# Optimizing a Nanobody Against a DUF4440 Domain, One Mutation at a Time

## The starting design and how it sits

The target is a DUF4440 domain-containing protein from Mesorhizobium sp., and the binder is a nanobody, a single antibody domain that reaches its target mainly through three loops, CDR1 to CDR3. Every structure and every outcome below is computed, by scoring the interfaces of predicted complexes; none is a laboratory measurement. Residues are numbered sequentially along each chain as shown.

Target sequence: MLKDDRVTEMLASWRDYFNQRLPDLLLDLYSTDATFFGTSKSGLHRGASEIRSYFPSTYEVSFREWDVIPVASDSLLVIGTYVFGKDQPGGRDQLPARFSFVLRMDGGRLRILHHHSSLEPDG

Starting nanobody sequence: QVQLVESGGGLVRTGGSLRLSCAASGSISSIALTKWYRQAPGLQREWIATIGRYLPSIYASSVEGRFTGSRENEETVYLYLNNLEPEDTAVYYCEVTFLSSLGSYWGQGTQVTVSS

Modelled complex:
């Protein structure tokens, strides 16, 4: 599994902002021209306003594992799995999911250019 | 084993300054994020700052402009508390995420007391 310190910090921040219901800070991790396929809403979200409207979530996220794939001198692909969890009457709801982030260097830091999230298929 | 130690608390007058330290000991990778919290008596723990390595540091509105974090090295982060007020009296805690994993570690806390 290839590691990148910038990616580790990005994922930790994404988790924290998501879990703390801080969508403005979460959106700051994305490029202004970013695109997003979310797990729970259909369709592609384009740009800051549409991506912003997807959040906050009532779920919490936990990253499971990830890999980093260099794709250009200024860009990385991050692939992996995470789990969305939420306490509900009758127990905890858990939704395993897959993610891909395309990260691009922008203004001296990596930002999310594209985010794809989808549920793990049932066995 | 990995241990986190907050230090640098103490008694200061209103308007005073302190430097808190969050130091990791043990053989582990560098700190990725340091989050600072505080807990006044009878209140819930309050997030006040996140000090990044590659991302900008962010602060709660209650401390922005007065508190500043910095990385000293791969295993130590400081939080500078300036222009302290009695309302800043609390136990201050750090929580760190290391670059090698997304797991979190907490320190024991350090007391800050601001007298009028």
């Amino acid at each position: 599994m290839l590691k990148d310190d910038r990616v580790t910090e990005m994922l930790a921040s994404w988790r924290d902002y998501f879990n703390q219901r801080l969508p403005d800070l979460l959106l700051d991790l994305y490029s202004t021209d970013a695109t997003f396929f979310g797990t729970s809403k259909s369709g592609l979200h384009r740009g800051a306003s549409e991506i912003r409207s997807y959040f906050p979530s009532t779920y919490e996220v936990s990253f499971r594992e990830w890999d980093v794939i260099p794709v250009a001198s200024d860009s990385l692909l991050v692939i992996g799995t995470y789990v969305f969890g939420k306490d509900q009457p009758g127990g905890r709801d858990q939704l395993p999911a897959r993610f891909s982030f395309v990260l691009r260097m922008d203004g001296g830091r990596l930002r999310i250019l594209h985010h794809h999230s989808s549920l793990e298929p049932d066995g | 084993q990995v241990q986190l130690v907050e230090s640098g608390g103490g008694l200061v007058r209103t308007g005073g300054s302190l430097r808190l330290s969050c130091a990791a000991s043990g053989s582990i990778s560098s700190i990725a994020l340091t989050k600072w919290y505080r807990q006044a008596p009878g209140l819930q723990r309050e997030w006040i700052a996140t000090i990044g390595r590659y991302l900008p540091s962010i602060y709660a509105s209650s401390v922005e402009g007065r508190f500043t974090g910095s990385r000293e090295n791969e295993e130590t982060v400081y939080l500078y508390l300036n222009n302290l007020e009695p309302e800043d009296t609390a136990v201050y805690y750090c929580e760190v995420t290391f670059l090698s994993s997304l797991g979190s570690y907490w320190g024991q806390g350090t007391q800050v007391t601001v007298s009028s």

In the starting model, the nanobody lies across a helical face of the target, with some contacts to neighbouring strands. CDR3 supplies Leu102, which sits among the target's Thr8, Leu11, Ala12, Phe63 and Trp66. CDR2 lays Tyr54 and Leu55 along the helix near the target's Glu9, while Ile58 meets the target's Tyr17 and Leu25. In CDR1, Leu33 touches the target's Glu9 and Ala12, and Lys35 forms a salt bridge with the target's Asp16.

Each variant below carries one mutation and is compared with the running best, the strongest design found up to that point.

## Leu55Glu

The first variant replaces CDR2 Leu55 with glutamate. It is predicted to be tolerated, with affinity about level, and the running best stays as it is. Leu55 rests against the target's Glu9, Leu29 and Arg109, and its backbone hydrogen-bonds to Glu9. Glu55 keeps that backbone bond and forms salt bridges with the target's Arg109 and Arg111, but gives up the contact with Leu29 and lies near the acidic Asp28. The new attraction probably offsets the lost greasy contact and the added repulsion.

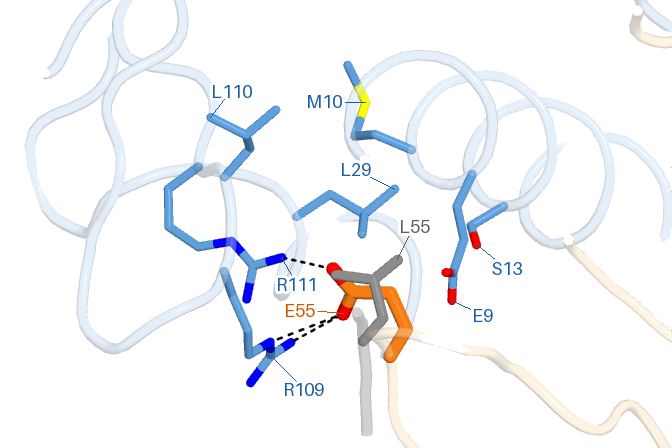
The Leu55Glu mutation, with the old side chain in gray, the new one in orange and target residues including Glu9, Leu29, Arg109 and Arg111 in blue. In every panel, a dashed line is a polar contact in that particular model; the text goes by what most predictions agree on, which may be fewer bonds.

## Tyr54Asp

Next door in CDR2, Tyr54 becomes aspartate. The variant is predicted to bind more weakly, and the mutation is dropped. Tyr54 lies over the target's Asp5, Arg6 and Glu9, and its backbone hydrogen-bonds to Glu9. No dependable placement is predicted for the variant, so its new contacts cannot be read. A likely reason for the loss is charge: aspartate replaces a broad aromatic ring with a small negative group, close to two acidic target residues.

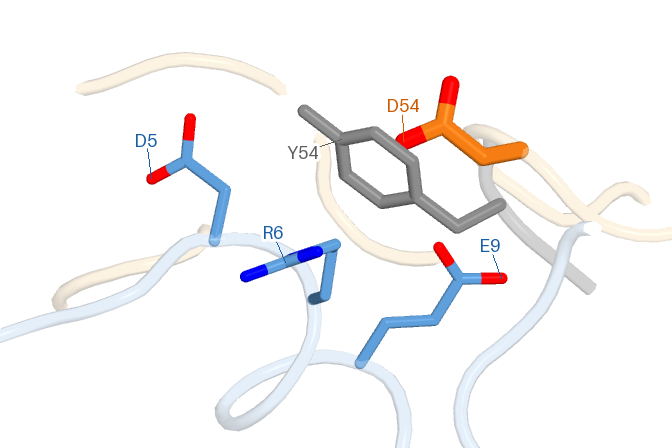
The Tyr54Asp mutation, laid onto the earlier design's pose, near the target's Asp5, Arg6 and Glu9.

## Thr97Phe

At the start of CDR3, Thr97 is exchanged for phenylalanine. This is predicted to be severely damaging, and the running best is unchanged. Thr97 hydrogen-bonds to the target's Arg15. Phenylalanine's side chain cannot make such a bond and is much larger, which may be why the model no longer settles on a reliable arrangement.

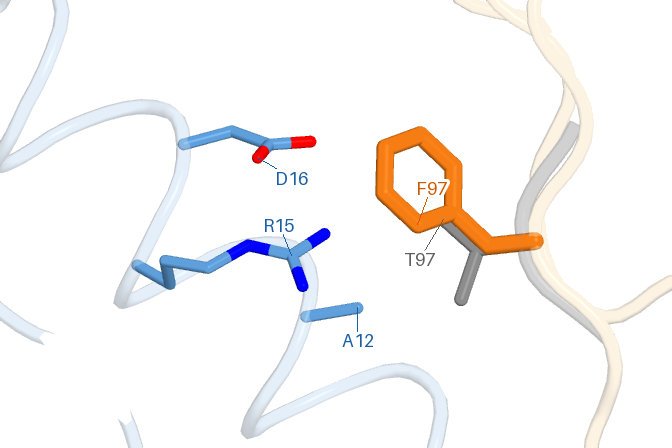
The Thr97Phe mutation, laid onto the earlier design's pose, near the target's Ala12, Arg15 and Asp16.

## Ser100Gly

Near the tip of CDR3, Ser100 is trimmed to glycine. The variant is predicted to bind more tightly and becomes the running best. Ser100 has only a marginal contact with the target's Lys3. In the new model the backbone of Gly100 hydrogen-bonds to the target's Thr8, a bond previously made by the backbone of Leu99. Leu99 now touches Lys3, and CDR1 Ala32 meets Thr8. Glycine's small size and flexibility probably let the loop settle closer to the helix.

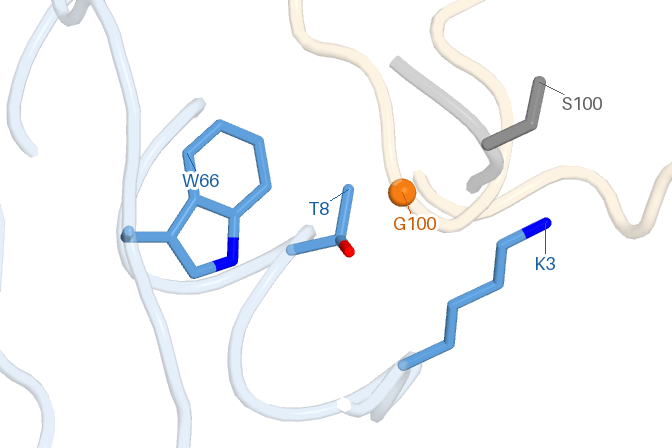
The Ser100Gly mutation, near the target's Lys3, Thr8 and Trp66.

## Leu55Asn

Position 55 is tested again, now with asparagine. The change is predicted to be neutral, and it is not carried forward. Asn55 keeps the backbone hydrogen bond to the target's Glu9 and adds hydrogen bonds to Ser13 and Arg109, while contact with Leu29 disappears. Elsewhere, binder Leu99 loses its contacts with the target's Lys3 and Asp4. As with glutamate, polar gains seem to pay for the lost hydrophobic contact.

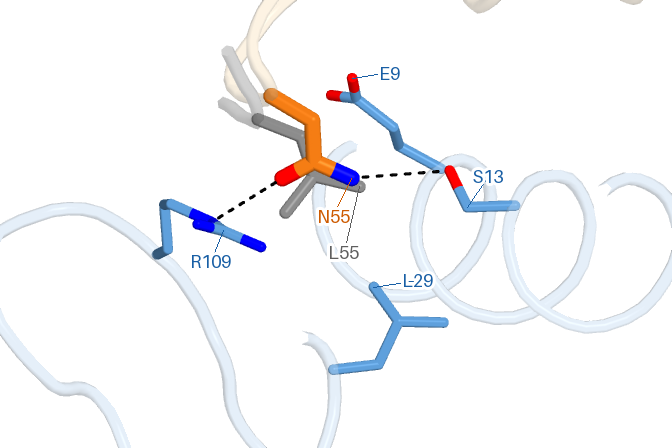
The Leu55Asn mutation, near the target's Glu9, Ser13, Leu29 and Arg109.

## Ala32Tyr

In CDR1, Ala32 is enlarged to tyrosine. The complex is predicted to be strongly destabilized, and the running best stands. Ala32 is a small residue resting against the target's Thr8. With tyrosine, the model offers no trustworthy pose. The simplest inference is size: there may be little room for a large ring so close to the helix.

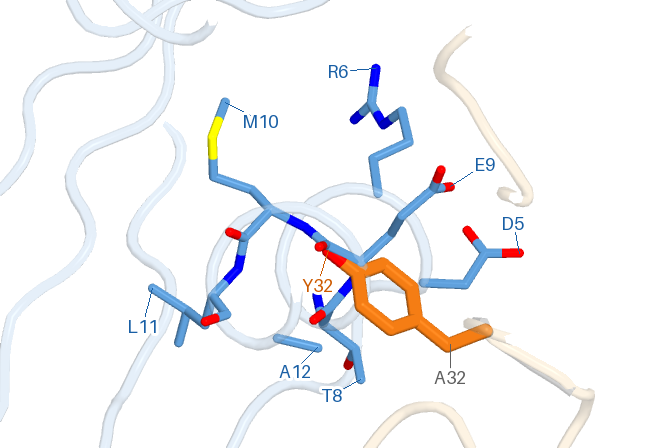
The Ala32Tyr mutation, laid onto the earlier design's pose, near target residues including Asp5, Thr8 and Glu9.

## Gly100Ile

Gly100, introduced earlier, is now replaced by isoleucine. This is expected to reduce affinity, so glycine remains. The backbone hydrogen bond moves from the target's Thr8 to Lys3, and binder Leu99 loses its contact with Lys3. Some contacts are gained in CDR2, where Leu55 reaches the target's Met10 and Leu110, but they do not rescue the variant. A bulky, branched side chain probably denies the loop the freedom that glycine allows.

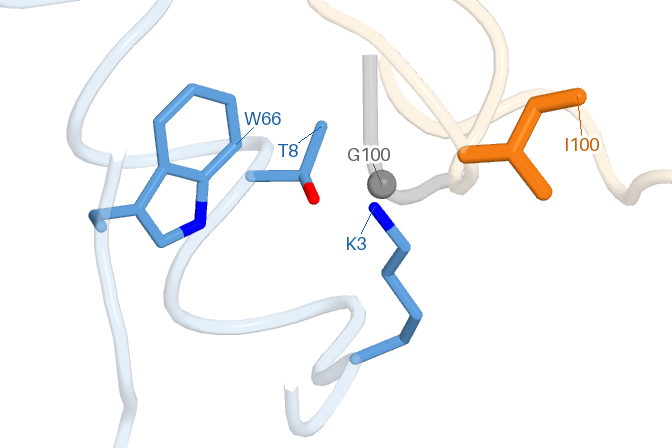
The Gly100Ile mutation, near the target's Lys3, Thr8 and Trp66.

## Leu102Thr

Leu102, the CDR3 residue set most deeply among hydrophobic target residues, becomes threonine. The variant is predicted to bind more weakly and is set aside. Leu102 touches the target's Leu11, Ala12, Phe63 and Trp66, and its backbone hydrogen-bonds to Arg15. Thr102 keeps only the contact with Trp66. A shorter, more polar side chain likely fills this greasy site poorly.

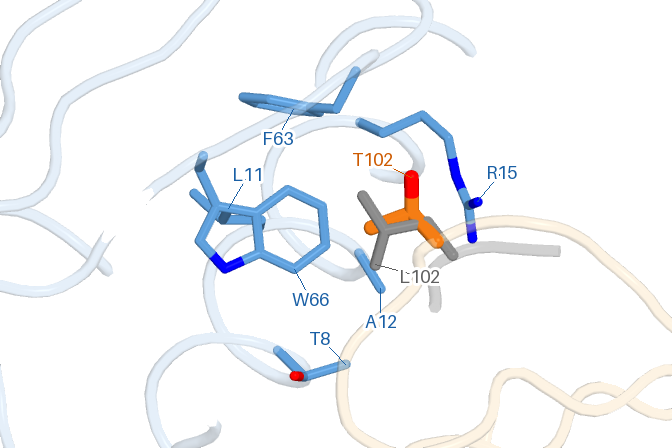
The Leu102Thr mutation, near target residues including Leu11, Ala12, Phe63 and Trp66.

## Leu33Glu

CDR1 Leu33 is changed to glutamate. The effect is predicted to be negligible, and the running best is kept. Leu33 touches the target's Glu9 and Ala12; Glu33 instead forms a salt bridge with Arg15, but sits near the acidic Asp16. Attraction to one neighbour and repulsion from the other may largely cancel.

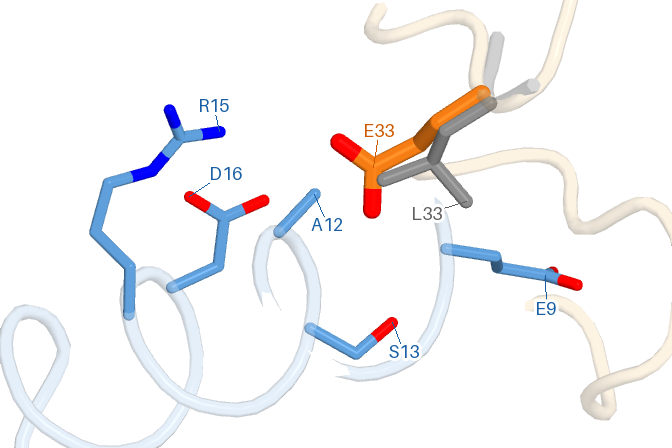
The Leu33Glu mutation, near target residues including Glu9, Ala12, Arg15 and Asp16.

## Arg53Ala

In CDR2, Arg53 is cut back to alanine. The mutation is predicted to be advantageous and is carried forward. In the running best, Arg53 forms a salt bridge with the target's Asp5, and its backbone hydrogen-bonds to Glu9. Ala53 keeps the backbone bond but loses the salt bridge. The contacts do not explain why losing an attraction should help; they suggest only that this salt bridge contributes little here.

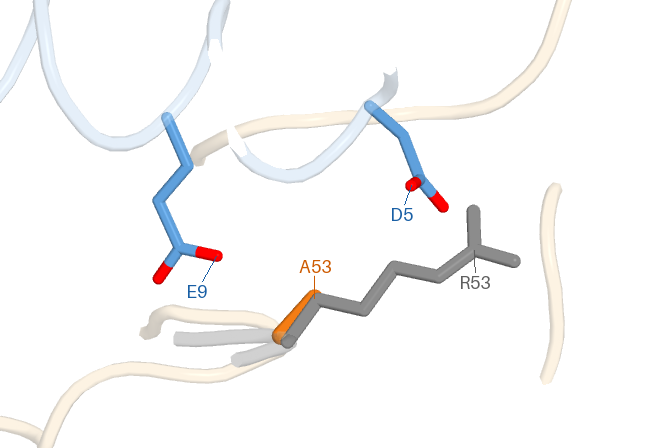
The Arg53Ala mutation, near the target's Asp5 and Glu9.

## Leu102Ile

Leu102 is now exchanged for isoleucine, a side chain of the same size and similar greasiness. The variant is nevertheless predicted to be far weaker, and leucine stays. Ile102 keeps the backbone hydrogen bond to the target's Arg15 and still touches Leu11, Ala12 and Trp66, though contact with Phe63 is lost. That one loss hardly accounts for so large a drop. Isoleucine branches nearer the backbone than leucine does, so a difference in shape may matter.

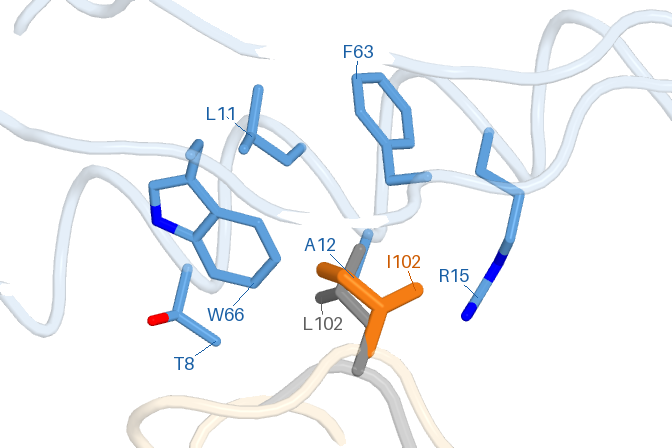
The Leu102Ile mutation, near target residues including Leu11, Ala12, Phe63 and Trp66.

## Leu99Arg

CDR3 Leu99 is replaced by arginine. The complex is predicted to be stabilized, and this variant becomes the running best. Leu99 touches the target's Asp5; Arg99 forms a salt bridge with it and also contacts Lys3 and Asp4. Nearby, binder Ser30 gains a hydrogen bond to Asp5 as Tyr54 loses one. A positive side chain plausibly suits this acidic corner better than a greasy one.

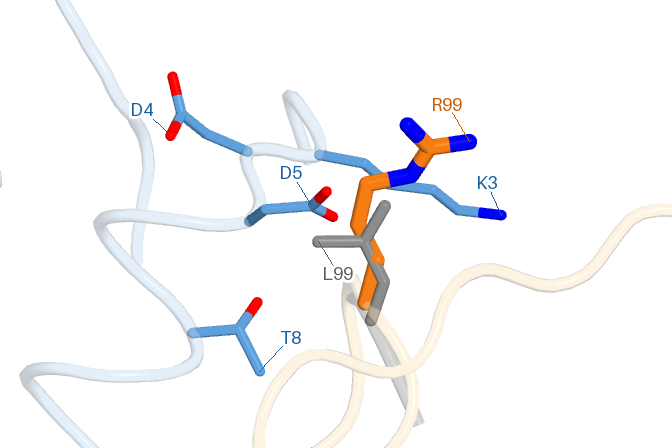
The Leu99Arg mutation, near the target's Lys3, Asp4, Asp5 and Thr8.

## Ile58Ser

At the far end of CDR2, Ile58 becomes serine. The variant is predicted to bind more weakly and is not kept. Ile58 rests against the target's Tyr17 and Leu25. Ser58 still touches Leu25 and hydrogen-bonds to Tyr17, but a framework salt bridge between binder Arg71 and the target's Asp5 also disappears. The new hydrogen bond probably does not repay the lost hydrophobic surface.

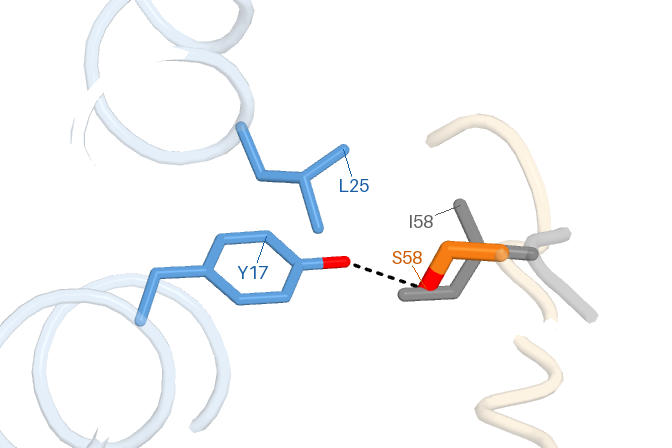
The Ile58Ser mutation, near the target's Tyr17 and Leu25.

## Ala32Leu

Ala32 is enlarged once more, this time to leucine. This is predicted to be severely damaging, and alanine remains. Leu32 actually gains a contact, touching the target's Asp5 as well as Thr8. Meanwhile, binder Ser30 loses its hydrogen bond to Asp5, and Tyr54 loses its contacts with the target's Met105 and Leu110. As with tyrosine, extra bulk appears to cost more than it brings, perhaps by shifting the neighbouring loops.

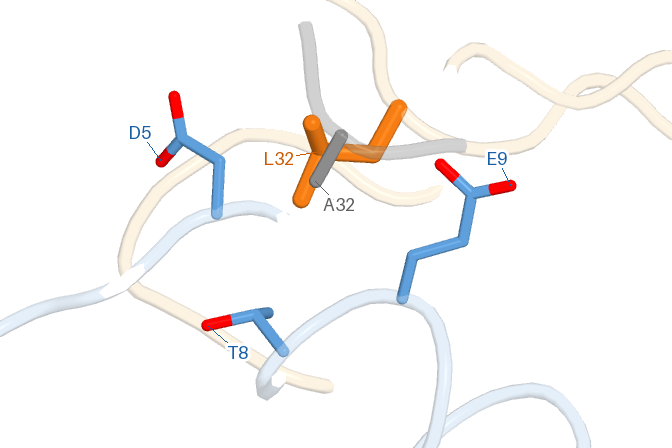
The Ala32Leu mutation, near the target's Asp5, Thr8 and Glu9.

## Gly103Asp

Late in CDR3, Gly103 is changed to aspartate. Affinity is predicted to stay about the same, and the mutation is not adopted. Neither residue has a lasting contact with the target, which fits the lack of effect: a charge placed here has no close partner to attract or repel.

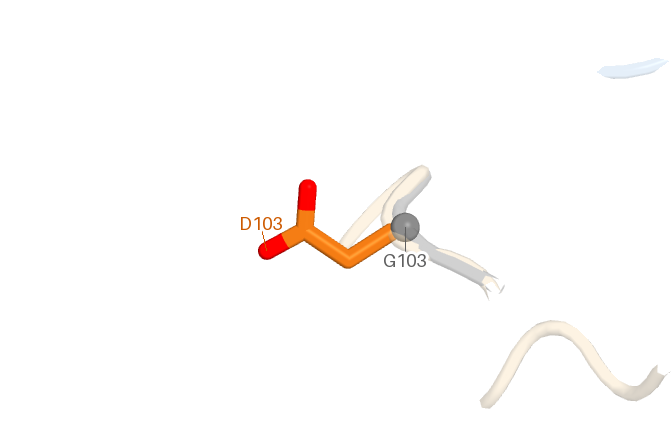
The Gly103Asp mutation, at a site with no target residue close enough to draw.

## Leu102Ile beside Arg99

The isoleucine mutation returns, now in the background carrying Arg99. It is again predicted to weaken binding greatly, and the running best holds. This time Ile102 keeps only the target's Trp66, losing Leu11, Ala12, Phe63 and the backbone hydrogen bond to Arg15. The modelled contacts differ between the two tests but the verdict does not, which again points to side-chain shape as a plausible cause.

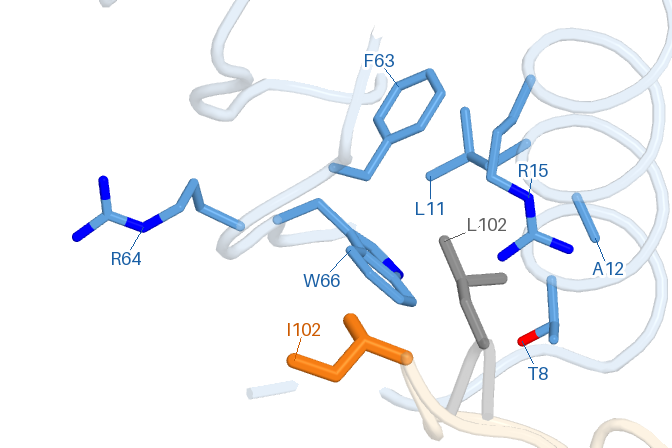
The Leu102Ile mutation in the Arg99 background, near target residues including Leu11, Ala12, Phe63 and Trp66.

## Ser30Asn

CDR1 Ser30 becomes asparagine. The swap is predicted to be tolerated without clear gain, so serine stays. Ser30 hydrogen-bonds to the target's Asp5, whereas Asn30 touches the same residue without that bond. Both side chains are small, polar and uncharged, which may be why the exchange matters so little.

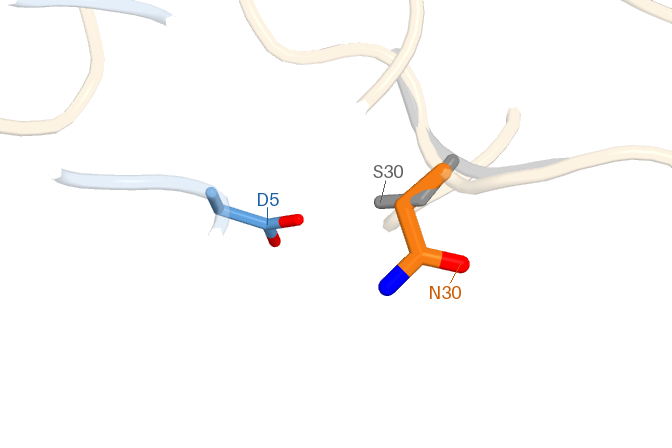
The Ser30Asn mutation, near the target's Asp5.

## Leu102Val

Position 102 now receives valine. The variant is predicted to be much weaker, and leucine is retained. Val102 still meets the target's Phe63 and Trp66 but loses Leu11, Ala12 and the backbone hydrogen bond to Arg15. Valine is greasy, yet it is shorter than leucine and branches next to the backbone, so it probably fills the site less well.

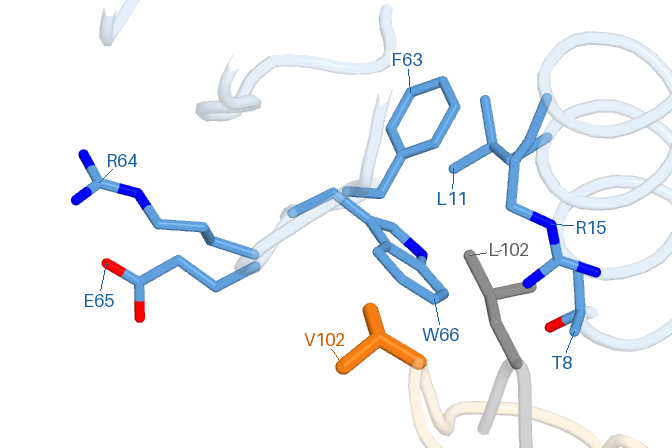
The Leu102Val mutation, near target residues including Leu11, Arg15, Phe63 and Trp66.

## Ser101Leu

Between Gly100 and Leu102, Ser101 is replaced by leucine. This is predicted to be highly damaging, and the running best is unchanged. Ser101 only grazes the target's Thr8, so lost contacts do not explain the result, and the variant has no dependable pose to examine. A larger, greasy side chain may disturb this stretch of CDR3.

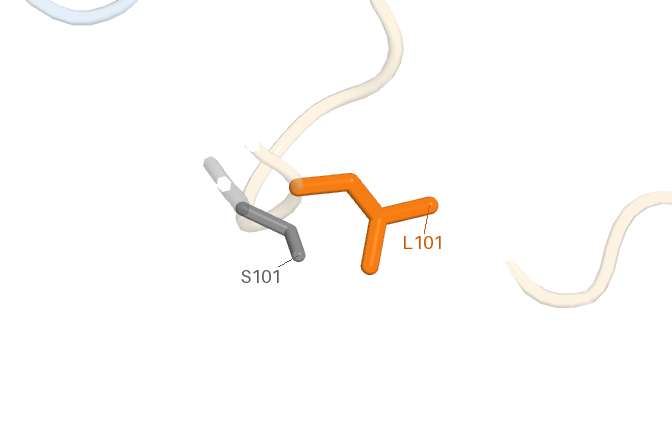
The Ser101Leu mutation, at a site with no target residue close enough to draw.

## The best design

The overall best design carries Ser100Gly, Arg53Ala and Leu99Arg, and is predicted to bind far more tightly than the starting nanobody. Whether it binds in reality is unknown.

Final nanobody sequence: QVQLVESGGGLVRTGGSLRLSCAASGSISSIALTKWYRQAPGLQREWIATIGAYLPSIYASSVEGRFTGSRENEETVYLYLNNLEPEDTAVYYCEVTFRGSLGSYWGQGTQVTVSS

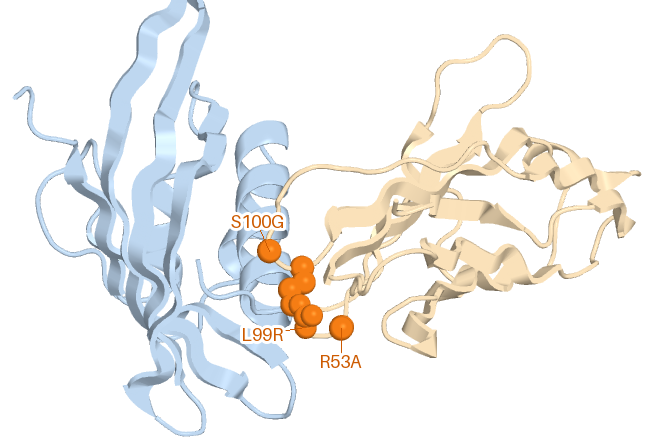
The whole final complex, with the target in pale blue, the nanobody in pale orange and the side chains that differ from the start as orange spheres.

## What this target wants from a binder

The predictions favor a binder that anchors leucine at position 102, among the target's Leu11, Ala12, Phe63 and Trp66. Threonine, isoleucine and valine all fare worse there, so greasiness alone is not enough; shape seems to count too. Ile58 plays a similar hydrophobic role against the target's Tyr17 and Leu25, and serine is a poor substitute.

Around the target's acidic Asp5, charge and placement both matter. Arginine is favored over leucine at position 99, yet alanine is favored over arginine at position 53, so a salt bridge is not automatically worth having. Tyrosine suits position 54, where aspartate is disfavored near Asp5 and Glu9.

Where the loops run close to the helix, the predictions favor small residues: alanine at 32, glycine at 100 and serine at 101. Bulkier replacements are best avoided there, as is phenylalanine in place of Thr97.

Other positions are forgiving. Leucine, glutamate and asparagine score about alike at 55, where the backbone bond to the target's Glu9 persists throughout. Leu33Glu, Ser30Asn and Gly103Asp also change little, which leaves these sites open for adjusting other properties.